Pairing a strand and covering a helix on a winged helix-turn-helix protein

An exposed β-strand beside a hydrophobic helical surface poses two chemical problems at once. The strand needs a partner with backbone hydrogen-bonding groups in register, while the helices need nonpolar side chains of matching shape. Such a site, bordered by charged residues, lies on the target here, a winged helix-turn-helix domain-containing protein from Rhodoferax sp. All structures and binding outcomes below are computed predictions, with no affinity measurement behind them.

Target sequence: MSSPNTSAPQPKLSGKLLIDTGMGSFLGDKRIRLLEAIDKTGSISQAAKAVPFSYKAAWDAVDDMNNVAPEPLVNRSTGGRNGGGTELTAFARRLIAFYRALEQASQLALERLTRNLEQSGVCDIDDFRQVSRTTVSPAPLPACTRDR

Starting binder, a 68-residue miniprotein: SFLIRQEITFHDPNGDVLTMTVVIDVDEDGVISIVAIVKDENGNPVPAERFPSEDVDAIKDVVEAVLQ

A model of the two together, with the target as the first chain:
């Protein structure tokens, strides 16, 4: 198992996936990890330690998500169970699955894009700008592109 | 209705970065409207004719695959 090189001699693309609603900022990687930890532990306090969040930040994030979502994501247990634990709603579980599927598909697409840039000889930002400004088509190469 | 933002960062070998944000709007009928915003190293929008269409198409393909 090799460590990543601290020098980055080759170009690469990385991505960050965010989801908003009409009510505001909703989901990103850290909030999804919080929901997953709540699902695993049944406890916002324990989930906060795992991600990590401060206790207040975890509760604030849960409140924010519930306020901007079209349906509740987290319910408090009403008496008679595990002493008032915390449960994800079914909607929250579907949303986690959706976010993770989208994240995985996005990562694969970014890897394909990186390879395409390398094959085109794009090595730095100036190369990237040069390709977009070329008035003469580059010499044709056998393209491994998704033509129609 | 959701707004999906894919922030993409190009890391060149010299340590410079360019961050692009692709914004995808999925309305209540499932209609996808794609707005791609490319920003230079100073955070300013880059003109559309310099926009790398390969990046936009790849992100569109990802969204369509997930939302089927």
């Amino acid at each position: 198992m090799s460590s990543p090189n601290t020098s980055a001699p080759q170009p690469k693309l990385s991505g960050k996936l965010l989801i908003d609603t009409g009510m505001g900022s909703f989901l990103g990687d850290k909030r999804i990890r919080l929901l997953e930890a709540i699902d695993k532990t049944g406890s916002i306090s324990q989930a906060a330690k795992a991600v990590p969040f401060s206790y207040k930040a975890a509760w604030d994030a849960v409140d924010d998500m519930n306020n901007v979502a079209p349906e509740p994501l987290v319910n408090r247990s009403t008496g008679g169970r595990n002493g008032g634990g915390t449960e994800l709603t079914a909607f929250a579980r579907r949303l986690i699955a959706f976010y993770r599927a989208l994240e995985q598909a996005s990562q694969l697409a970014l890897e394909r894009l990186t390879r395409n840039l390398e094959q085109s000889g794009v090595c730095d930002i100036d190369d990237f700008r040069q390709v977009s400004r070329t008035t003469v088509s580059p010499a044709p190469l056998p393209a491994c592109t998704r033509d129609r | 209705s959701f707004l999906i933002r894919q922030e993409i960062t190009f890391h060149d070998p010299n340590g410079d970065v360019l961050t692009m944000t692709v914004v995808i709007d999925v309305d209540e009928d499932g209609v996808i409207s794609i707005v791609a915003i490319v920003k230079d190293e100073n955070g300013n929008p880059v003109p559309a004719e310099r926009f790398p269409s390969e990046d936009v198409d790849a992100i569109k393909d990802v969204v369509e695959a997930v939302l089927q």

The binder's first strand pairs with the target strand running from Lys12 to Asp20. Binder Ile4, Ile8 and Phe10 reach toward target leucines, and Val62 and Val66 of the binder's helix rest on the target helix bearing Phe98 and Leu102. Each round makes changes to the template, the best binder so far, and is compared with it.

The first round changes lysine's and aspartate's share of the binder's charges: arginine 5 to lysine and arginine 50 to aspartate. Computed binding goes up sharply. On the pairing strand, Lys5 keeps the backbone hydrogen bond to target Leu18 and the salt bridge to target Asp20, and now also packs against that aspartate. In a binder loop, Arg50 only grazed target Ser132 and Arg133, whereas Asp50 forms a salt bridge with Arg133. Turning like charges into opposite ones plausibly helps, although the two changes are not separated. Both enter the template.

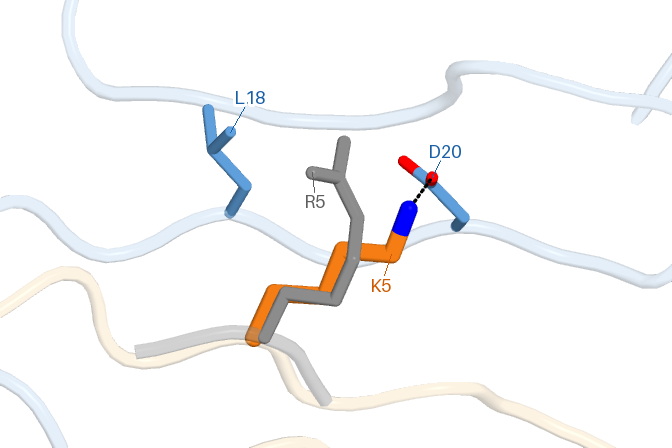
Arginine 5 to lysine beside target Leu18 and Asp20, with the old side chain gray, the new one orange and target residues blue. The close-ups each come from a single predicted structure, whose polar contacts are dashed; some don't hold up in repeat predictions, and the text doesn't count them.

Next come glutamate 7 to lysine and aspartate 12 to glutamate, both on the pairing strand. The variant ranks far lower. Lys7 keeps the old contacts with target Lys16 but sets one positive side chain against another. Glu12 gains a hydrogen bond to the backbone of target Ile125, yet brings its carboxylate near target Asp124. Repulsion at either place may explain the loss.

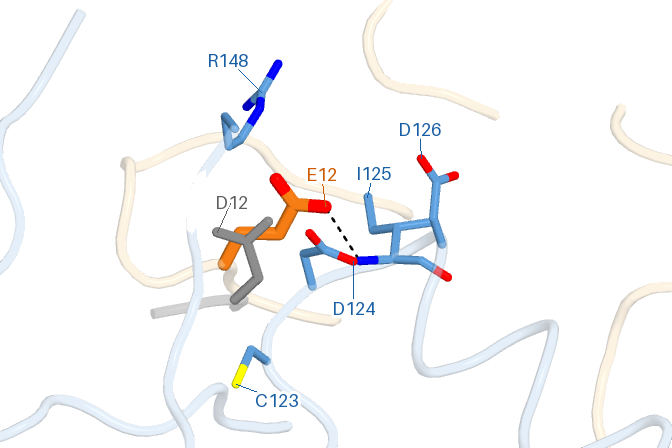
Aspartate 12 to glutamate, with target Asp124, Ile125 and Asp126.

Changing phenylalanine 2 to valine and valine 17 to lysine is computed to be strongly unfavorable, and no reliable complex emerges. At the start of the pairing strand, Phe2 lay against target Ile19, Thr21, Phe26 and Pro70, while Val17, on the second strand, hardly reached target Ile125. Valine may be too short for the first patch, or the new charge may disturb the binder's sheet.

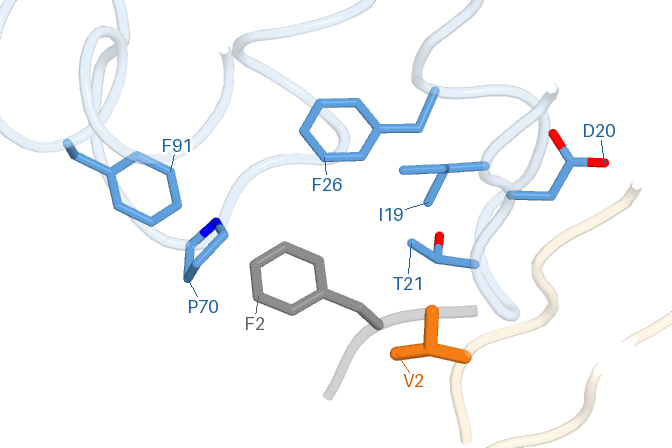
Phenylalanine 2 to valine, with target Ile19, Thr21, Phe26 and Pro70.

With lysine 5 to arginine and phenylalanine 10 to tryptophan, computed binding drops steeply. Arg5 still forms the salt bridge to target Asp20. Trp10 touches the same target pocket as Phe10, including Leu13, Leu117, Val122, Ile125 and Phe128, but binder Gln6, Glu7 and His11 lose contacts along the target strand. The larger ring may push the strands out of their best alignment, though the return to arginine could contribute.

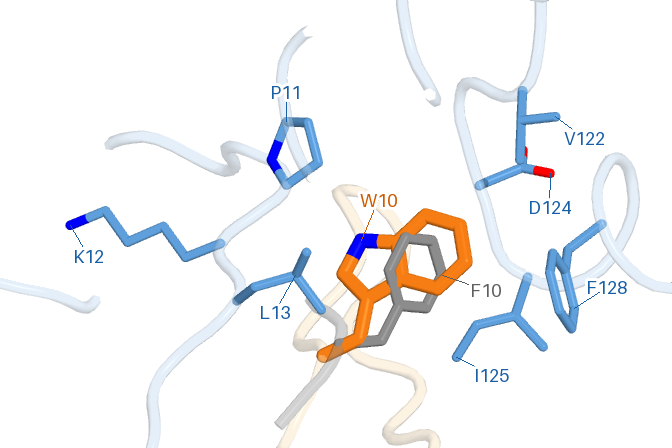
Phenylalanine 10 to tryptophan, with target Leu13, Val122, Ile125 and Phe128.

The fifth round combines phenylalanine 2 to methionine, leucine 3 to isoleucine and glutamate 49 to glycine. It is inferior by the score. Met2 keeps target Ile19 and reaches Phe98, giving up the ring's other partners. Ile3 preserves the backbone bond to target Asp20, and loop position 49 has no lasting contact before or after. Binder Asp50 loses its salt bridge, perhaps because the adjacent glycine loosens the loop.

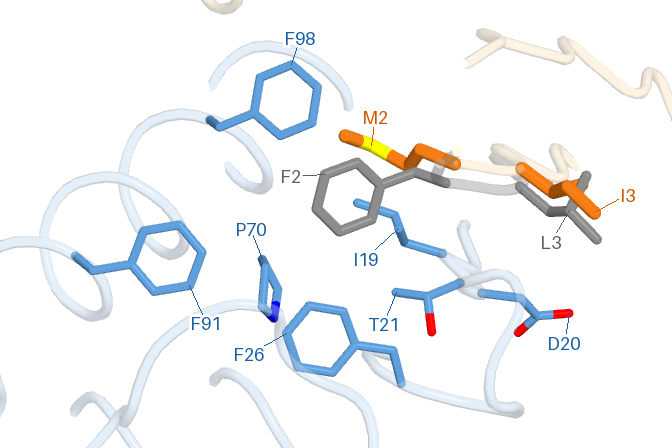
Phenylalanine 2 to methionine and leucine 3 to isoleucine, with target Ile19, Asp20 and Phe98.

Proline 13 to aspartate, together with aspartate 50 to glutamine, is expected to hurt. In the loop after the pairing strand, Pro13 rested on target Pro9, Gln10, Pro11 and Cys123, and Asp13 trades that packing for a backbone hydrogen bond with Cys123. Neutral Gln50 cannot form the salt bridge to target Arg133 and merely brushes Ser132. Either loss could account for the result.

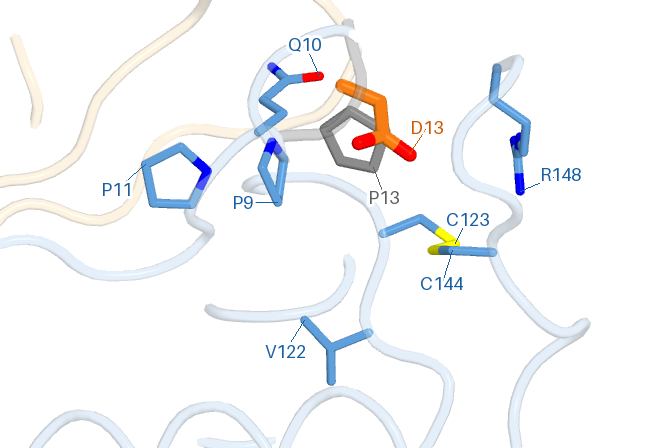
Proline 13 to aspartate, with target Pro9, Gln10, Pro11 and Cys123.

A variant carrying glutamine 6 to serine, aspartate 16 to asparagine and leucine 18 to aspartate ranks much lower. Gln6 hydrogen-bonded to both the backbone of target Lys16 and target Ser106, linking strand and helix, and the short serine scarcely reaches either. On the second strand, Asn16 still touches target Ile125. Asp18 gains a salt bridge to target Arg129 but puts a carboxylate against target Phe128, where leucine lay. The cost of stripping water from that charge probably adds to the lost hydrogen bonds.

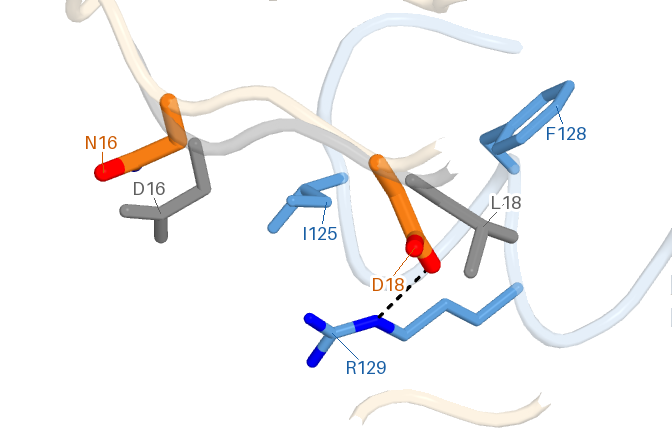
Leucine 18 to aspartate and aspartate 16 to asparagine, with target Ile125, Phe128 and Arg129.

Leucine 3 to phenylalanine, aspartate 16 to glutamate and phenylalanine 51 to tryptophan together lower computed binding. Phe3 keeps the backbone bond to target Asp20 and adds packing on Thr21, but binder Phe2 loses target Thr21, Phe26 and Pro70 and meets Phe98 instead. Glu16 largely leaves target Ile125, and loop residue 51 makes no lasting contact in either form. The added bulk seems to rearrange contacts more than extend them.

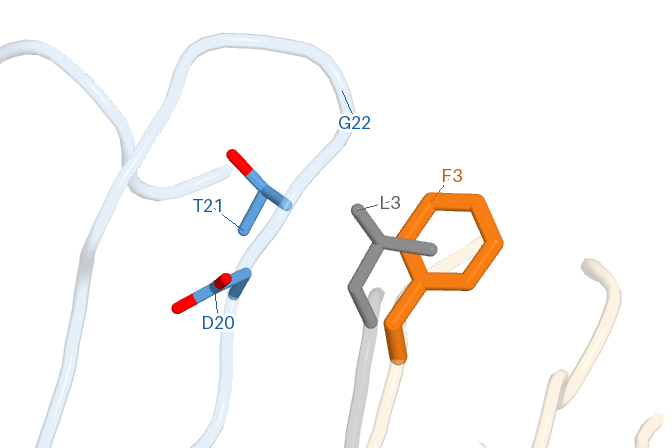
Leucine 3 to phenylalanine, with target Asp20, Thr21 and Gly22.

In the ninth round the changes are phenylalanine 10 to tyrosine and aspartate 12 to threonine. The result is far inferior by the score. Tyr10 keeps target Pro11, Leu13 and Leu117 but loses Val122, Asp124, Ile125 and Phe128. Thr12 stays against target Asp124 and adds a hydrogen bond to the backbone of Cys123. A hydroxyl is costly to bury in a nonpolar pocket, which may explain the ring's partial withdrawal.

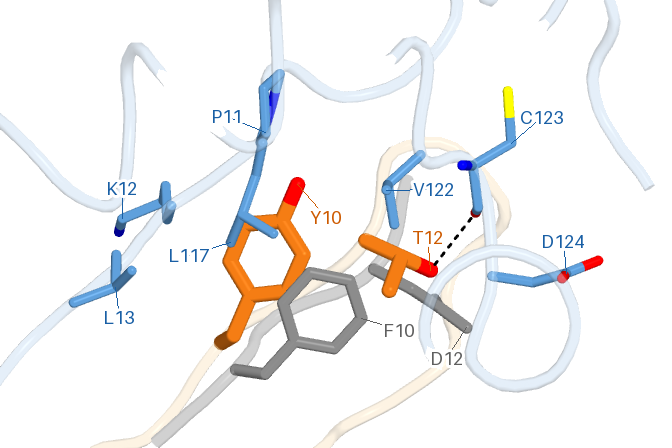
Phenylalanine 10 to tyrosine and aspartate 12 to threonine, with target Leu13, Leu117, Cys123 and Asp124.

Isoleucine 4 to threonine, proline 13 to glycine and leucine 67 to asparagine are expected to hurt badly, leaving the binder without a dependable placement. Strand residue Ile4 covered target Phe98 and Leu102, and helix residue Leu67 also lay on Phe98. Polar replacements presumably suit this oily surface poorly, while glycine removes the ring that rested on target Pro9 to Pro11.

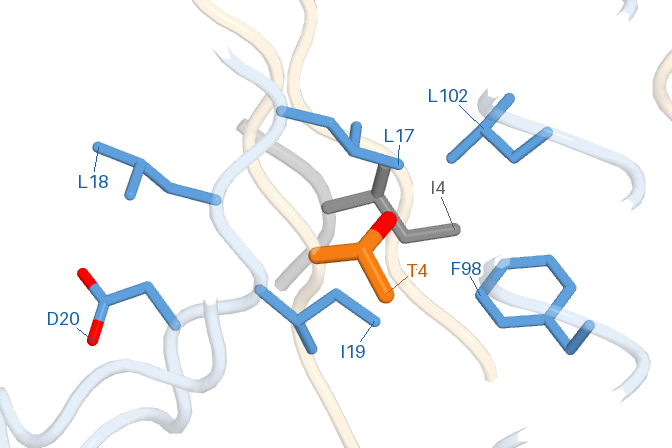
Isoleucine 4 to threonine, with target Ile19, Phe98 and Leu102.

After glutamate 7 to proline, histidine 11 to arginine and aspartate 50 to tryptophan, computed binding goes down a long way. Pro7 retains a backbone bond to target Lys16 but offers it no opposite charge. Arg11 keeps the backbone bond to target Lys12, while losing histidine's packing there and its hydrogen bond to target Ser14. Trp50 exchanges the salt bridge for contacts with target Leu113 and Ser132. The new packing apparently does not repay the polar losses.

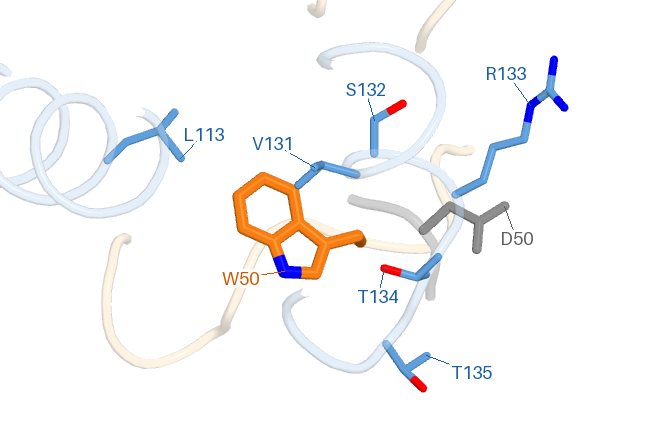
Aspartate 50 to tryptophan, with the old binder laid onto the new pose near target Leu113, Ser132 and Arg133.

Two loop changes follow, aspartate 40 to asparagine and proline 52 to threonine, and they are computed to be unfavorable. Position 40 has no persistent target contact either way. Pro52 packed on target Phe128 and Ser132, whereas Thr52 holds neither, and binder Asp50 loses its salt bridge. Proline's rigidity may help present this loop to the target helix.

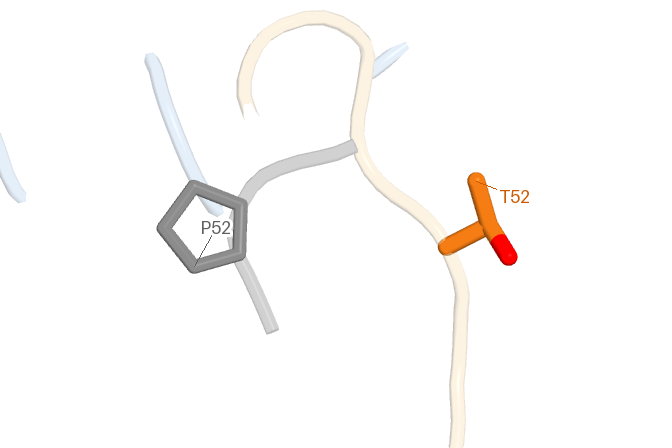
Proline 52 to threonine, with the old binder laid onto the new pose and no target residue near enough to be drawn.

The thirteenth round brings phenylalanine 2 to leucine, proline 13 to glutamate and aspartate 55 to glycine. This variant ranks higher. Leu2 retains only target Ile19, and Gly55, in the binder's helix, all but leaves target Leu113. Glu13 packs on target Pro11 and Cys123 and adds a backbone hydrogen bond with Cys123, despite nearby target Asp124. Asp13 made that bond too, but without the packing. The combination may be useful, though with so much contact lost elsewhere the gain is not clearly explained. All three changes join the template, in which binder Asp50 now pairs with target Arg129.

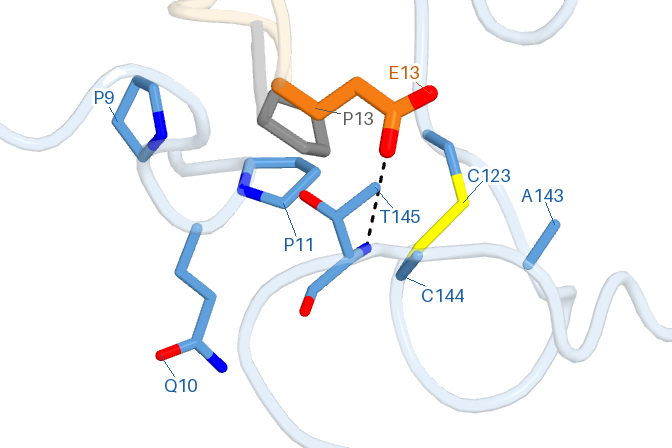
Proline 13 to glutamate, with target Pro9, Gln10, Pro11 and Cys123.

Histidine 11 to leucine, glutamate 13 to lysine and glutamate 49 to glycine send computed binding far down, and the complex is no longer modelled with confidence. Leucine cannot replace histidine's hydrogen bond to target Ser14, and glycine may loosen the loop where Glu49 made a backbone bond to target Ser132. Lys13 might be thought to suit target Asp124, but any such attraction fails to rescue the set.

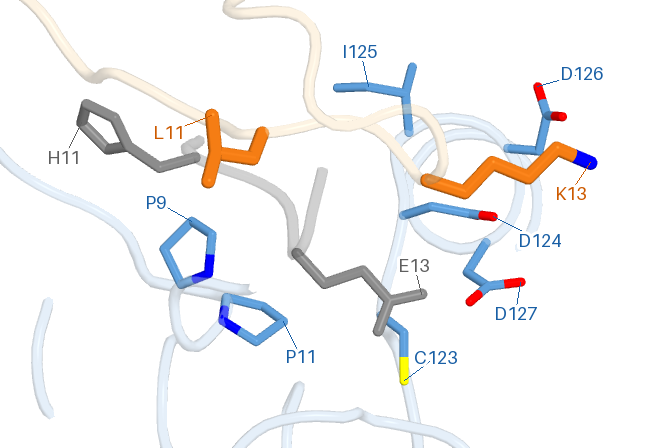
Glutamate 13 to lysine and histidine 11 to leucine, with the variant laid onto the earlier pose near target Pro11, Cys123 and Asp124.

Changing lysine 5 to proline, glutamate 7 to aspartate and aspartate 50 to glutamate proves heavily unfavorable in the computation, again with no trustworthy binding arrangement. Lys5 paired its backbone with target Leu18 and its charge with target Asp20. Proline lacks both the amide hydrogen and the charge, making it the likeliest cause. The acidic changes keep their charge but alter the reach toward target Lys16 and Arg129.

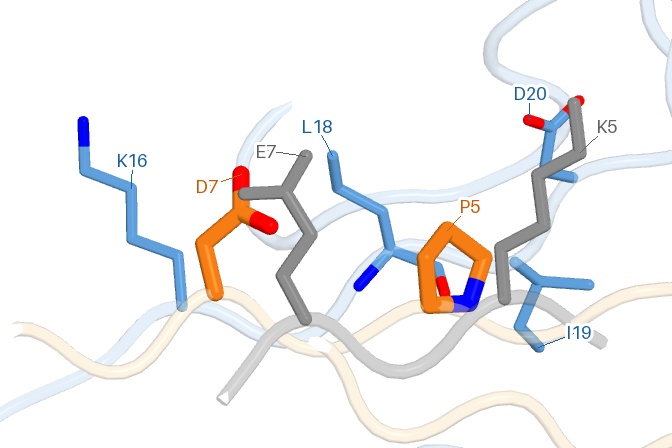
Lysine 5 to proline and glutamate 7 to aspartate, with target Lys16, Leu18 and Asp20.

Isoleucine 8 to valine, alanine 58 to phenylalanine and valine 62 to threonine give a binder that ranks lower. On the pairing strand, Val8 keeps target Leu110 but no longer reaches Leu13. In the binder's helix, Phe58 packs on target Ala109 and Arg112, where alanine made little contact, while the more polar Thr62 keeps target Ala105 and loses Leu102 and Ser106. The added ring seems not to offset the thinner packing.

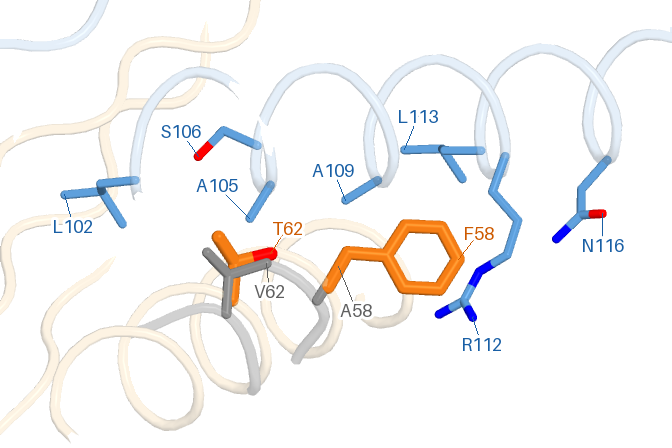
Valine 62 to threonine and alanine 58 to phenylalanine, with target Leu102, Ala105, Ala109 and Arg112.

Pairing isoleucine 8 to valine with isoleucine 59 to methionine is expected to hurt. Val8 again loses target Leu13, and helix residue 59 only shifts its glancing contact from target Ser106 to Ala109 and Leu110. Valine is never tested alone, but the repeated loss suggests that isoleucine's extra carbon fills useful space.

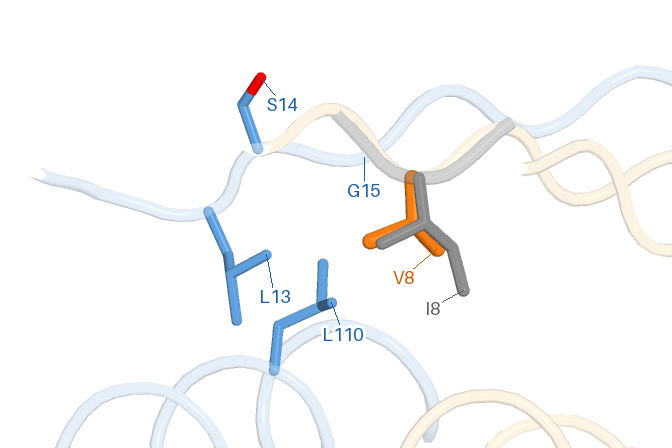
Isoleucine 8 to valine, with target Leu13 and Leu110.

The best design is the template from the thirteenth round, which ranks far above the start and has a confidently predicted interface. It carries Leu2, Lys5, Glu13, Asp50 and Gly55.

Final binder: SLLIKQEITFHDENGDVLTMTVVIDVDEDGVISIVAIVKDENGNPVPAEDFPSEGVDAIKDVVEAVLQ

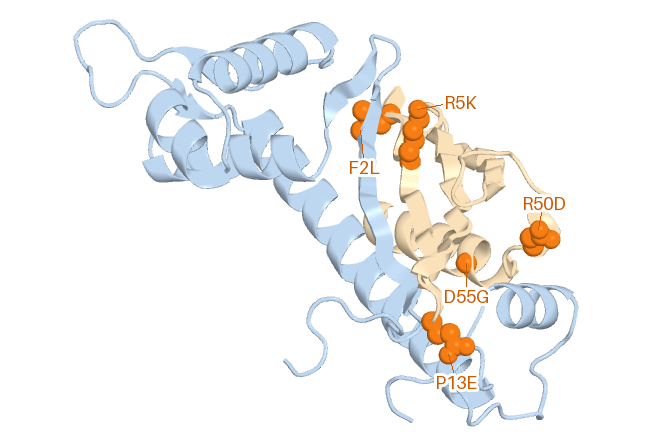
The final complex, with the target pale blue, the binder pale orange and side chains that differ from the start as orange spheres.

The predictions favor a binder whose first strand pairs continuously with target Lys12 to Asp20 and presents well-fitted nonpolar side chains: Ile4 to target Phe98 and Leu102, Ile8 to target Leu13 and Leu110, and Phe10 to the pocket around target Leu117 and Ile125. Binder Leu18 and Pro52 cover target Phe128, and binder Val62, Val66 and Leu67 cover the helix bearing target Leu102. Position 2 can make do with leucine.

Among polar groups, the predictions favor binder Gln6 and His11 for hydrogen bonds to target Ser106 and Ser14, Lys5 opposite target Asp20, Glu7 beside target Lys16, Glu13 against target Cys123, and Asp50 near target Arg129 and Arg133. They argue against proline in the pairing strand, a larger or hydroxylated ring at position 10, shortening at positions 6 and 8, and polar groups on the hydrophobic patches. Since every round combines changes, these preferences for individual positions remain inferences.